# Reading a Nanobody Interface on a Phage Adapter Protein, One Substitution at a Time

The target is a phage head-tail adapter protein from Cupriavidus. Proteins of this family help connect a phage's DNA-filled head to its tail. The sequence used here may be one domain of a longer protein.

Target sequence: MGFDPAVFWSAFRSAGMLTTASWSGGPDFDVGFEEPETLMVEGALHVAERTIEYQTQDAPTLRRDDVVTIDGKRYRLSQTPQKQGDGFFSRAVLETAP

The binder is a nanobody, a single antibody domain that usually grips its target through three loops, CDR1 to CDR3.

Starting nanobody: QVQLVESGGGLVQAGGSLRLSCAASGRIYSRKIMGWFRQAPGKERDIVAAIFLESDVSYYADSVKGRFTISRDNAKNTVYLQMNSLKPEDTAVYYCNAGNTVFFISRTNESWGQGTQVTVSS

Structure prediction before any mutation:
């Protein structure tokens, strides 16, 4: 049995959950982009981080302090991207940039 | 908070079928993906199938493609796993969960329910 992360990523694309990020370090690449969200809380407040998830091979040199543009808005990576599982996917936390 | 409760497991002969249910209590509308995982004794928990709630796009692990179907019932806030042509290697505790990102498959920071046991005899 094998989990196929490329097929799973294709399912994200088919589901309309990917958008394009651009940056000066290489070609544009697809990301799963999550905006900060007011969480629905039954008694507790939680604010989700702004993040991108992407195939590591699509931006292998993306690092802390790089700036990406998504939907015309600029964001800076606030920390080193974190690889997940065997490293096929990476996740980065973003903050707004001037 | 959202509670997810699995049901529908049981003992079945090889070649048989079962339908698992994942019922949500409370509101789940901030979640974009729901899916099924399974864990046999001494093994890691693996993803089996997922459904993307806004688009109804489905994903299946290779080992279950063509045999299992994930679906949902909007009226009951429930996701199903129809399991056909069951094999002994499908024996496991099956869990459902929900998430928003590719990290859904790792599920490191969410709690799991008790699951529902599926046992396939030869």
């Amino acid at each position: 049995m094998g989990f196929d992360p490329a097929v799973f990523w294709s399912a994200f694309r088919s589901a309309g959950m990917l958008t394009t990020a651009s940056w000066s370090g290489g070609p544009d690449f697809d990301v799963g982009f999550e905006e900060p969200e007011t969480l629905m809380v039954e008694g507790a407040l939680h604010v989700a981080e702004r993040t991108i998830e992407y195939q590591t091979q699509d931006a292998p040199t993306l690092r802390r302090d790089d700036v990406v543009t998504i939907d015309g808005k600029r964001y800076r990576l606030s920390q080193t991207p974190q690889k997940q599982g065997d490293g096929f996917f990476s996740r980065a936390v973003l903050e707004t940039a001037p | 908070q959202v509670q997810l409760v699995e049901s529908g497991g049981g003992l079945v002969q090889a070649g048989g079928s079962l339908r698992l249910s994942c019922a949500a209590s409370g509101r789940i509308y901030s979640r974009k993906i729901m899916g099924w995982f399974r864990q046999a004794p001494g093994k890691e928990r693996d993803i089996v199938a997922a459904i993307f709630l806004e688009s109804d796009v489905s994903y299946y692990a290779d080992s279950v493609k063509g045999r299992f179907t994930i679906s949902r019932d909007n009226a009951k806030n429930t996701v199903y796993l129809q399991m056909n042509s069951l094999k002994p290697e499908d024996t496991a505790v099956y869990y459902c969960n929900a998430g928003n990102t590719v990290f859904f498959i790792s599920r490191t920071n969410e709690s799991w329910g008790q699951g529902t046991q599926v046992t396939v005899s030869s």

Residues are numbered sequentially along each chain, not by an antibody scheme. Everything below is computed: a structure prediction model supplied both the poses and the interface judgments, and no assay was run.

The site on the target centers on a helical stretch with a greasy face, including Val7, Phe8, Trp9, Ala11, Phe12 and Ala15. Around it lie Phe3 and Met17 in loops, the acidic Glu34 and Glu53 on strands, and Phe89 and Arg91 on another strand. In the starting pose, the binder's CDR2 covered the helix, while CDR3 ran from the acidic pair across to Phe3 and Phe8. Each candidate changed two binder residues in the best design so far, called the baseline.

## 1. I33R/F52Y

The substitutions were I33R in CDR1 and F52Y in CDR2. Together they were predicted to destabilize the complex. In the baseline, Ile33 rested against the target's Phe12, and Phe52 filled a pocket formed by Phe8, Ala11, Phe12, Ala15 and Met17. The model gave no trustworthy placement for either new side chain, so no replacement contacts can be described. A likely reason is polarity: arginine brings a charge, and tyrosine a hydroxyl, to greasy surroundings. The baseline stayed as it was.

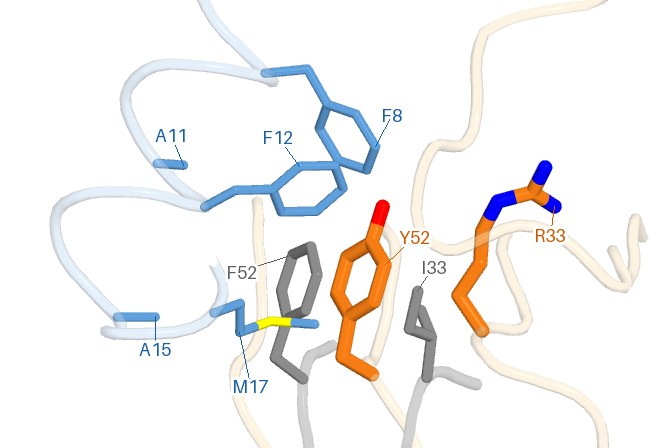
I33R and F52Y near the target's Phe8, Ala11, Phe12, Ala15 and Met17, with old side chains in gray, new ones in orange and target residues in blue. Throughout, dashed lines are the polar contacts of just the one model drawn; the text follows the consensus of the predictions, so the two can differ.

## 2. F52I/N100P

Here F52I in CDR2 was joined by N100P in CDR3. Predicted binding was weaker than the baseline's. Phe52 had its broad contact with the helix and Met17, whereas Asn100 only came near Met17 and Glu34. Neither replacement was placed reliably. Isoleucine is still greasy but lacks the flat aromatic ring, which may have mattered in that pocket. Proline's effect cannot be separated from it, and the baseline was kept.

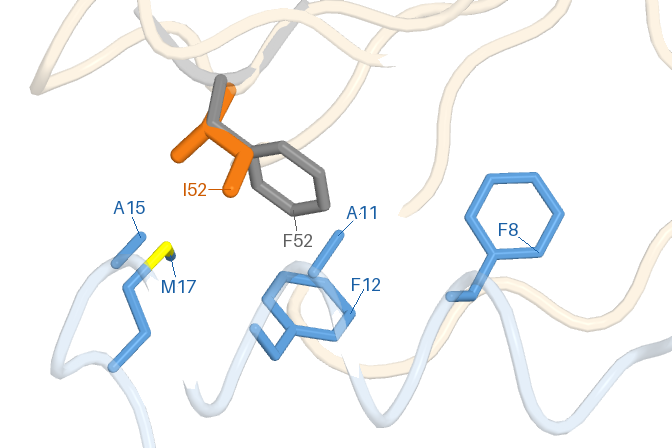
F52I beside the target's Phe8, Ala11, Phe12, Ala15 and Met17.

## 3. V102I/S106Y

Both substitutions, V102I and S106Y, fell in CDR3. The pair was predicted to stabilize the complex, and both were carried into a new baseline. Val102 already touched the target's Trp9, Phe12, Glu53 and Phe89; Ile102 held all four and added Phe8. Ser106 had no lasting contact, while Tyr106 lay against Gln84, Gly85 and Phe89. Ile33 also reached Met17. The added greasy and aromatic surface probably helped, though the two changes were not tested apart.

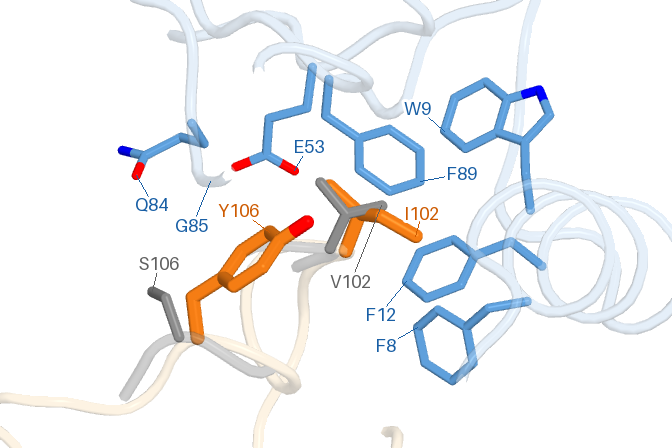
V102I and S106Y with the target's Phe8, Trp9, Phe12, Glu53, Gln84, Gly85 and Phe89.

## 4. S55N/T101G

This candidate combined S55N in CDR2 with T101G in CDR3. The calculation put it level with the baseline, which therefore did not change. Asn55 kept Ser55's contact with the target's Ala15 and added a hydrogen bond to that residue's backbone. Gly101, having no side chain, gave up Thr101's contact with Glu34 and came only loosely near Phe12 and Glu53. Elsewhere, Ile33 let go of Met17, and the binder's Asp62 sat close to the target's Asp4, which has the same charge. These small gains and losses may simply have offset each other.

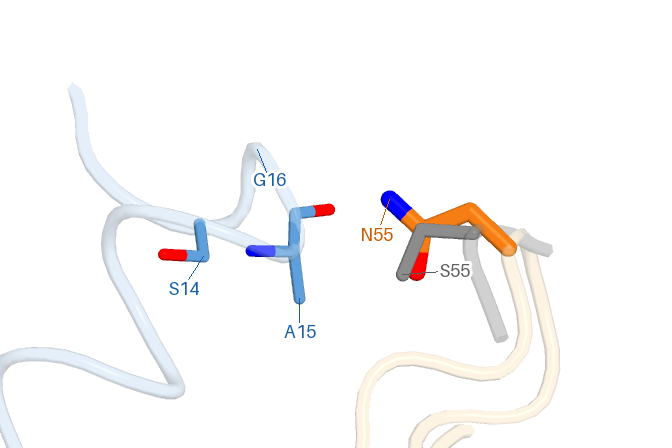
S55N near the target's Ser14, Ala15 and Gly16.

## 5. V57E/T101H

V57E in CDR2 was paired with T101H in CDR3. The calculation disfavored the combination. Val57 had nestled against the target's Ala11, Ser14 and Ala15, but Glu57 merely grazed Ser14, and Ser55 lost Ala15 as well. His101 did well by comparison, keeping Glu34 and Glu53 and adding a hydrogen bond to Glu53. The likelier problem is a charged glutamate facing a small, mostly nonpolar patch. The baseline stood.

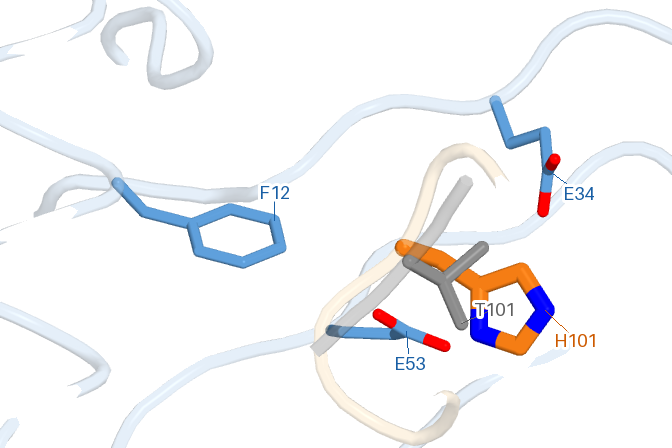
T101H near the target's Phe12, Glu34 and Glu53.

## 6. Y59W/I105F

Y59W in CDR2 came with I105F in CDR3. Predicted binding dropped relative to the baseline. Tyr59 had touched the target's Phe3, Val7 and Phe8 and hydrogen-bonded to the backbone of Asp4. Trp59 kept only Val7 from that set and picked up Ala11. Phe105 exchanged Phe3 for Phe12 while holding Phe8. Phe52 lost Phe8 and Ala11, and a salt bridge between Lys32 and Glu34 did not make up the difference. Tryptophan's greater bulk may have disturbed the fit. Neither change was kept.

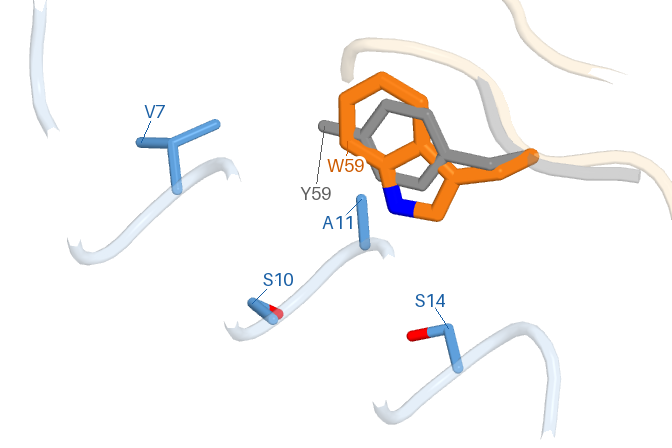
Y59W near the target's Val7, Ser10, Ala11 and Ser14, with the old binder laid onto the new pose.

## 7. Y29E/I105G

Y29E in CDR1 was tried with I105G in CDR3. The pair was predicted to impair binding severely. Tyr29 had no lasting contact with the target, but Ile105 sat against Phe3 and Phe8. No dependable pose emerged for either new residue. Glycine has no side chain to cover those two phenylalanines, which plausibly contributed, although the new charge at position 29 cannot be ruled out. The baseline was retained.

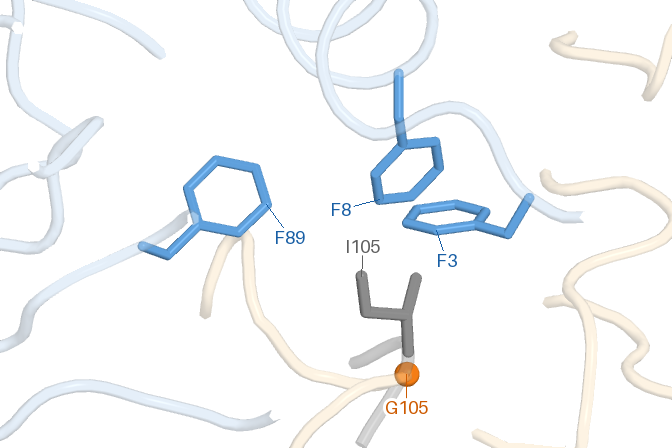
I105G near the target's Phe3, Phe8 and Phe89.

## 8. V57H/Y106E

The substitutions were V57H in CDR2 and Y106E in CDR3. This candidate was predicted to bind less well than the baseline. His57 kept the target's Ser14 and Ala15 but not Ala11. Glu106 replaced Tyr106's firm contact with Gln84, Gly85 and Phe89 with a loose approach to Met1, Gln84 and Gly85. Losing an aromatic surface beside Phe89 may be part of the cost, but the histidine may share the blame. The baseline went on unchanged.

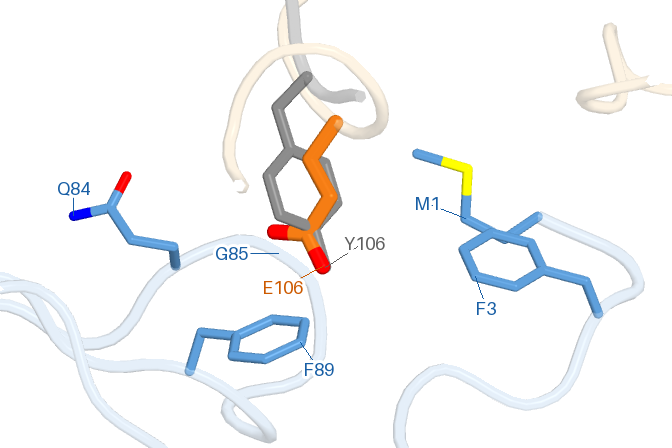
Y106E near the target's Met1, Phe3, Gln84, Gly85 and Phe89.

## 9. F52I/I105L

F52I returned in CDR2, this time with I105L in CDR3. Again the calculation came out against the candidate. Ile52 kept the target's Ala11 and Phe12 but gave up Phe8, Ala15 and Met17. Leu105 held Phe8 without Phe3. Ser55 and Val57 also lost Ala15, and Tyr106 lost Gln84. The smaller isoleucine appears unable to span the pocket that Phe52 covered, though position 105 changed too. The baseline remained in place.

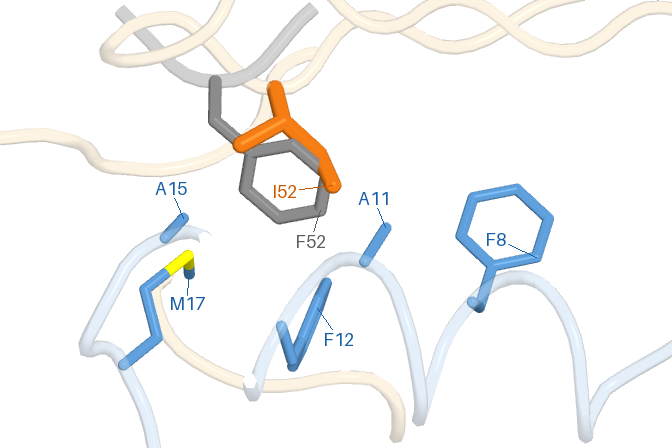
F52I with the target's Phe8, Ala11, Phe12, Ala15 and Met17.

## 10. F52M/Y59K

Both substitutions, F52M and Y59K, were in CDR2. They were predicted to destabilize the complex by a wide margin. The baseline's Phe52 and Tyr59 together covered much of the helix, along with Phe3. With both replaced, the model offered no pose worth reading in detail. Lysine puts a positive charge where Tyr59 had met Phe3, Val7 and Phe8, probably a poor match on polarity. How much methionine added is unknown, and the baseline was kept.

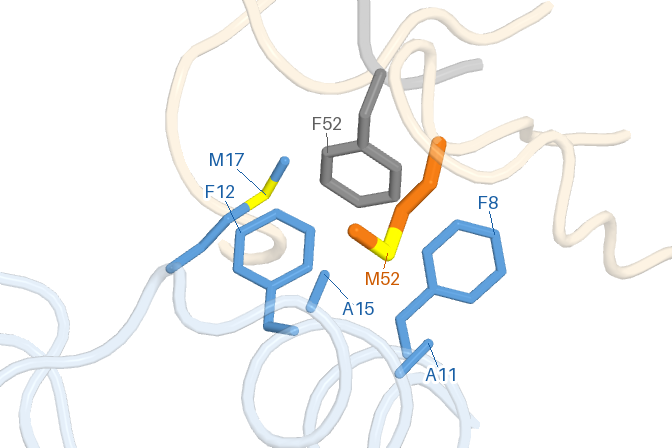
F52M near the target's Phe8, Ala11, Phe12, Ala15 and Met17.

## 11. Y59S/I105T

Y59S in CDR2 was combined with I105T in CDR3. Predicted binding was far weaker. Ser59 touched only the target's Phe8, losing Phe3, Val7 and the hydrogen bond to Asp4's backbone. Thr105 had no steady contact at all, where Ile105 had covered Phe3 and Phe8. The whole pose shifted, and Ile33, Ser55 and Phe103 each lost a contact. Two small, polar side chains probably left the phenylalanines poorly covered. The baseline did not move.

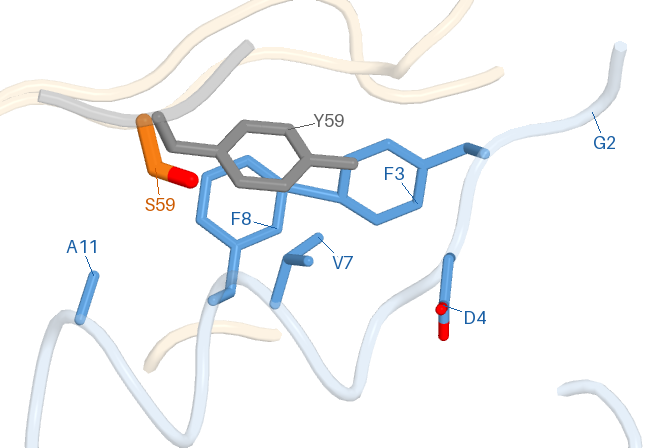
Y59S near the target's Gly2, Phe3, Asp4, Val7, Phe8 and Ala11.

## 12. V57I/Y59L

V57I and Y59L both changed CDR2. The calculation found essentially no difference from the baseline, so neither was adopted. Ile57 kept the target's Ser14 and Ala15 but not Ala11. Leu59 lost Val7 and the hydrogen bond to Asp4's backbone, yet it held Phe3 and Phe8 and gained Ala11. Keeping greasy contact with both phenylalanines may be why this change at position 59 was tolerated.

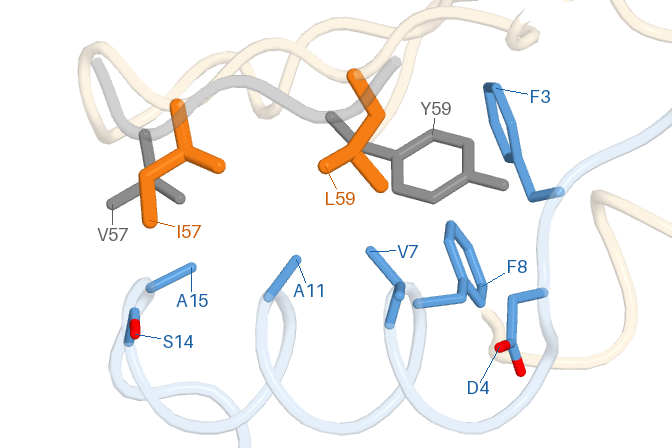
V57I and Y59L with the target's Phe3, Asp4, Val7, Phe8, Ala11, Ser14 and Ala15.

## 13. T101Y/I105F

In CDR3, T101Y was joined by I105F. The pair was predicted to impair binding, despite a longer list of contacts. Tyr101 reached the target's Phe12, Met17, Leu18, Gly32, Phe33 and Glu53, and hydrogen-bonded to the backbones of Met17 and Phe33. Phe105 kept Phe3 and Phe8. Meanwhile Ser55 lost Ala15, Tyr59 lost Phe3, and Ile102 lost Phe8. The bulky tyrosine may have gained its contacts at its neighbors' expense. The baseline stayed.

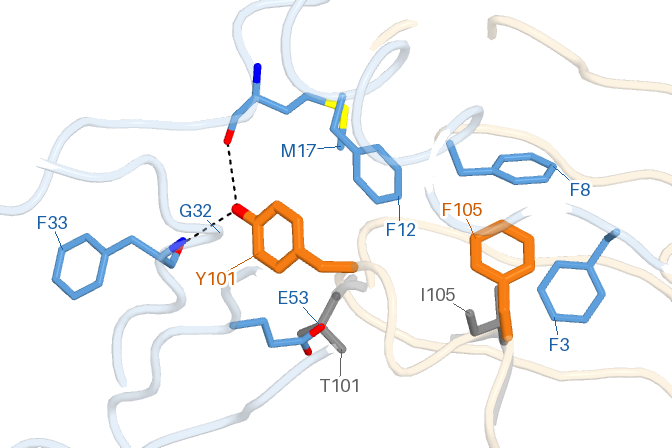
T101Y and I105F near the target's Phe3, Phe8, Phe12, Met17, Gly32, Phe33 and Glu53.

## 14. I102W/F103T

I102W and F103T were adjacent changes in CDR3. Together they were disfavored by the calculation. Trp102 kept every target contact of Ile102: Phe8, Trp9, Phe12, Glu53 and Phe89. Thr103 formed a hydrogen bond to Glu53 and still touched Phe89, but lost Phe103's contacts with Gln84 and Arg91. Threonine's short side chain may explain that lost reach; whether the tryptophan also did harm is unclear. Both were dropped.

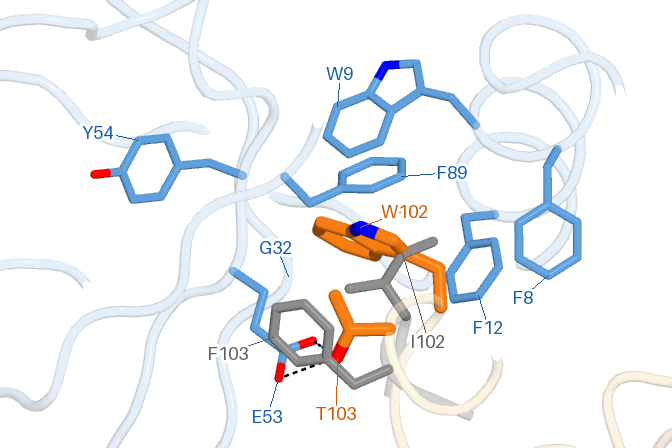
I102W and F103T with the target's Phe8, Trp9, Phe12, Gly32, Glu53, Tyr54 and Phe89.

## 15. T101G/F103Q

T101G reappeared in CDR3, now beside F103Q. The combination was predicted to improve binding, and both substitutions entered the baseline. Gly101 again came only loosely near the target's Phe12 and Glu53. Gln103 kept Arg91, lost Gln84 and Phe89, and made a hydrogen bond to Glu53 through its backbone. A long, polar side chain may suit this charged corner better than a phenyl ring. T101G had made no difference alongside S55N, which hints at Gln103 without proving it.

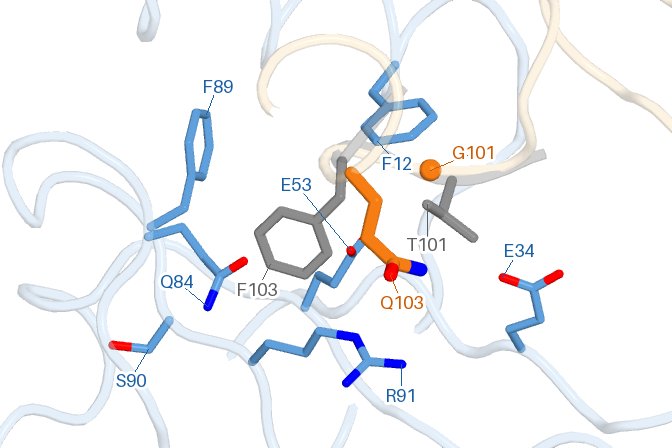
T101G and F103Q near the target's Phe12, Glu34, Glu53, Gln84, Phe89, Ser90 and Arg91.

## 16. F104L/I105L

F104L and I105L changed neighboring CDR3 residues. Predicted binding was stronger, and both became part of the baseline. Position 104 had no steady target contact before or after, and Leu105 kept Ile105's hold on Phe3 and Phe8. The differences lay elsewhere: Ile33 regained Met17, Ile47 added Phe8, and Gln103's side chain hydrogen-bonded to Glu53. Against that, Phe52 lost Phe8, Val57 lost Ala11, and Tyr59 lost its bond to Asp4's backbone. The contacts do not clearly explain the gain.

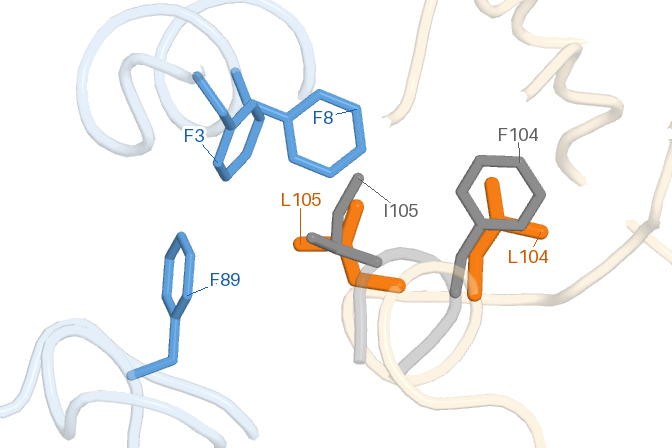
F104L and I105L near the target's Phe3, Phe8 and Phe89.

## 17. S58T/R107P

The substitutions were S58T in CDR2 and R107P in CDR3. The candidate was predicted to bind about as well as the baseline, which was kept. Thr58 only approached the target's Ala11, and position 107 was clear of the target in both forms. Val57 regained Ala11, while Gln103's side chain lost its hydrogen bond to Glu53. With so little direct contact at either site, a small effect is unsurprising.

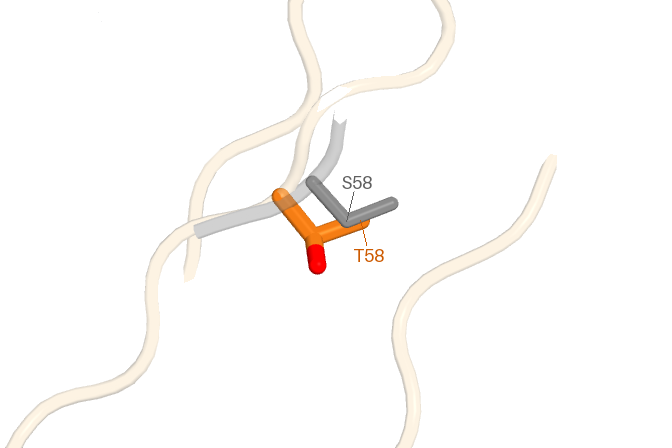
S58T, with no target residue close enough to be drawn.

## The best design

The best design was the baseline set by candidate 16. It carries T101G, V102I, F103Q, F104L, I105L and S106Y, and was predicted to bind far better than the starting nanobody.

Best design: QVQLVESGGGLVQAGGSLRLSCAASGRIYSRKIMGWFRQAPGKERDIVAAIFLESDVSYYADSVKGRFTISRDNAKNTVYLQMNSLKPEDTAVYYCNAGNGIQLLYRTNESWGQGTQVTVSS

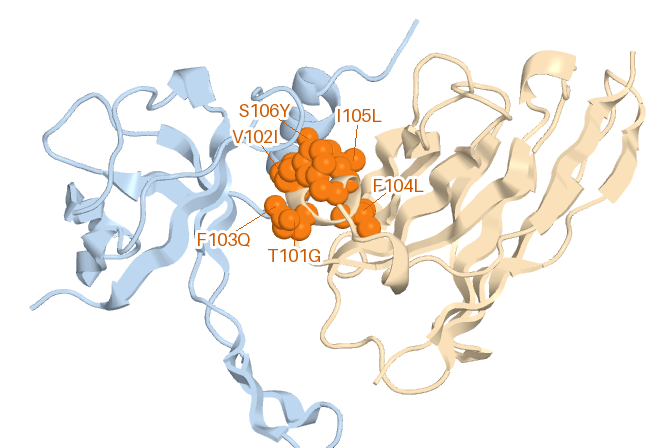
The whole complex, with the target in pale blue, the binder in pale orange and the side chains that differ from the start as orange spheres.

## What this target wants from a binder

The predictions favor a greasy surface over the target's helix, with a polar edge near Glu53 and Arg91. Because substitutions came in pairs, most of these lessons are tentative.

At position 52, they favor phenylalanine against Ala11, Phe12, Ala15 and Met17; every candidate with tyrosine, isoleucine or methionine there fared worse. Position 59 should cover Phe3 and Phe8. Tyrosine did so and leucine was tolerated, while candidates with tryptophan, lysine or serine fell behind. Position 57 suits a small greasy residue, valine or isoleucine, beside Ser14 and Ala15; the glutamate and histidine candidates did worse.

In CDR3, isoleucine at 102 fits among Phe8, Trp9, Phe12 and Phe89. Position 105 needs a greasy side chain against Phe3 and Phe8. Leucine served in the best design, though not alongside F52I; both phenylalanine candidates fell short, and glycine and threonine appeared in two of the weakest. Glutamine at 103 can address Glu53 and Arg91, and tyrosine at 106 covers Gln84 and Gly85.

What to avoid, on these predictions, is charge facing the greasy helix, small polar residues over Phe3 and Phe8, and bulk that gains contacts while displacing its neighbors.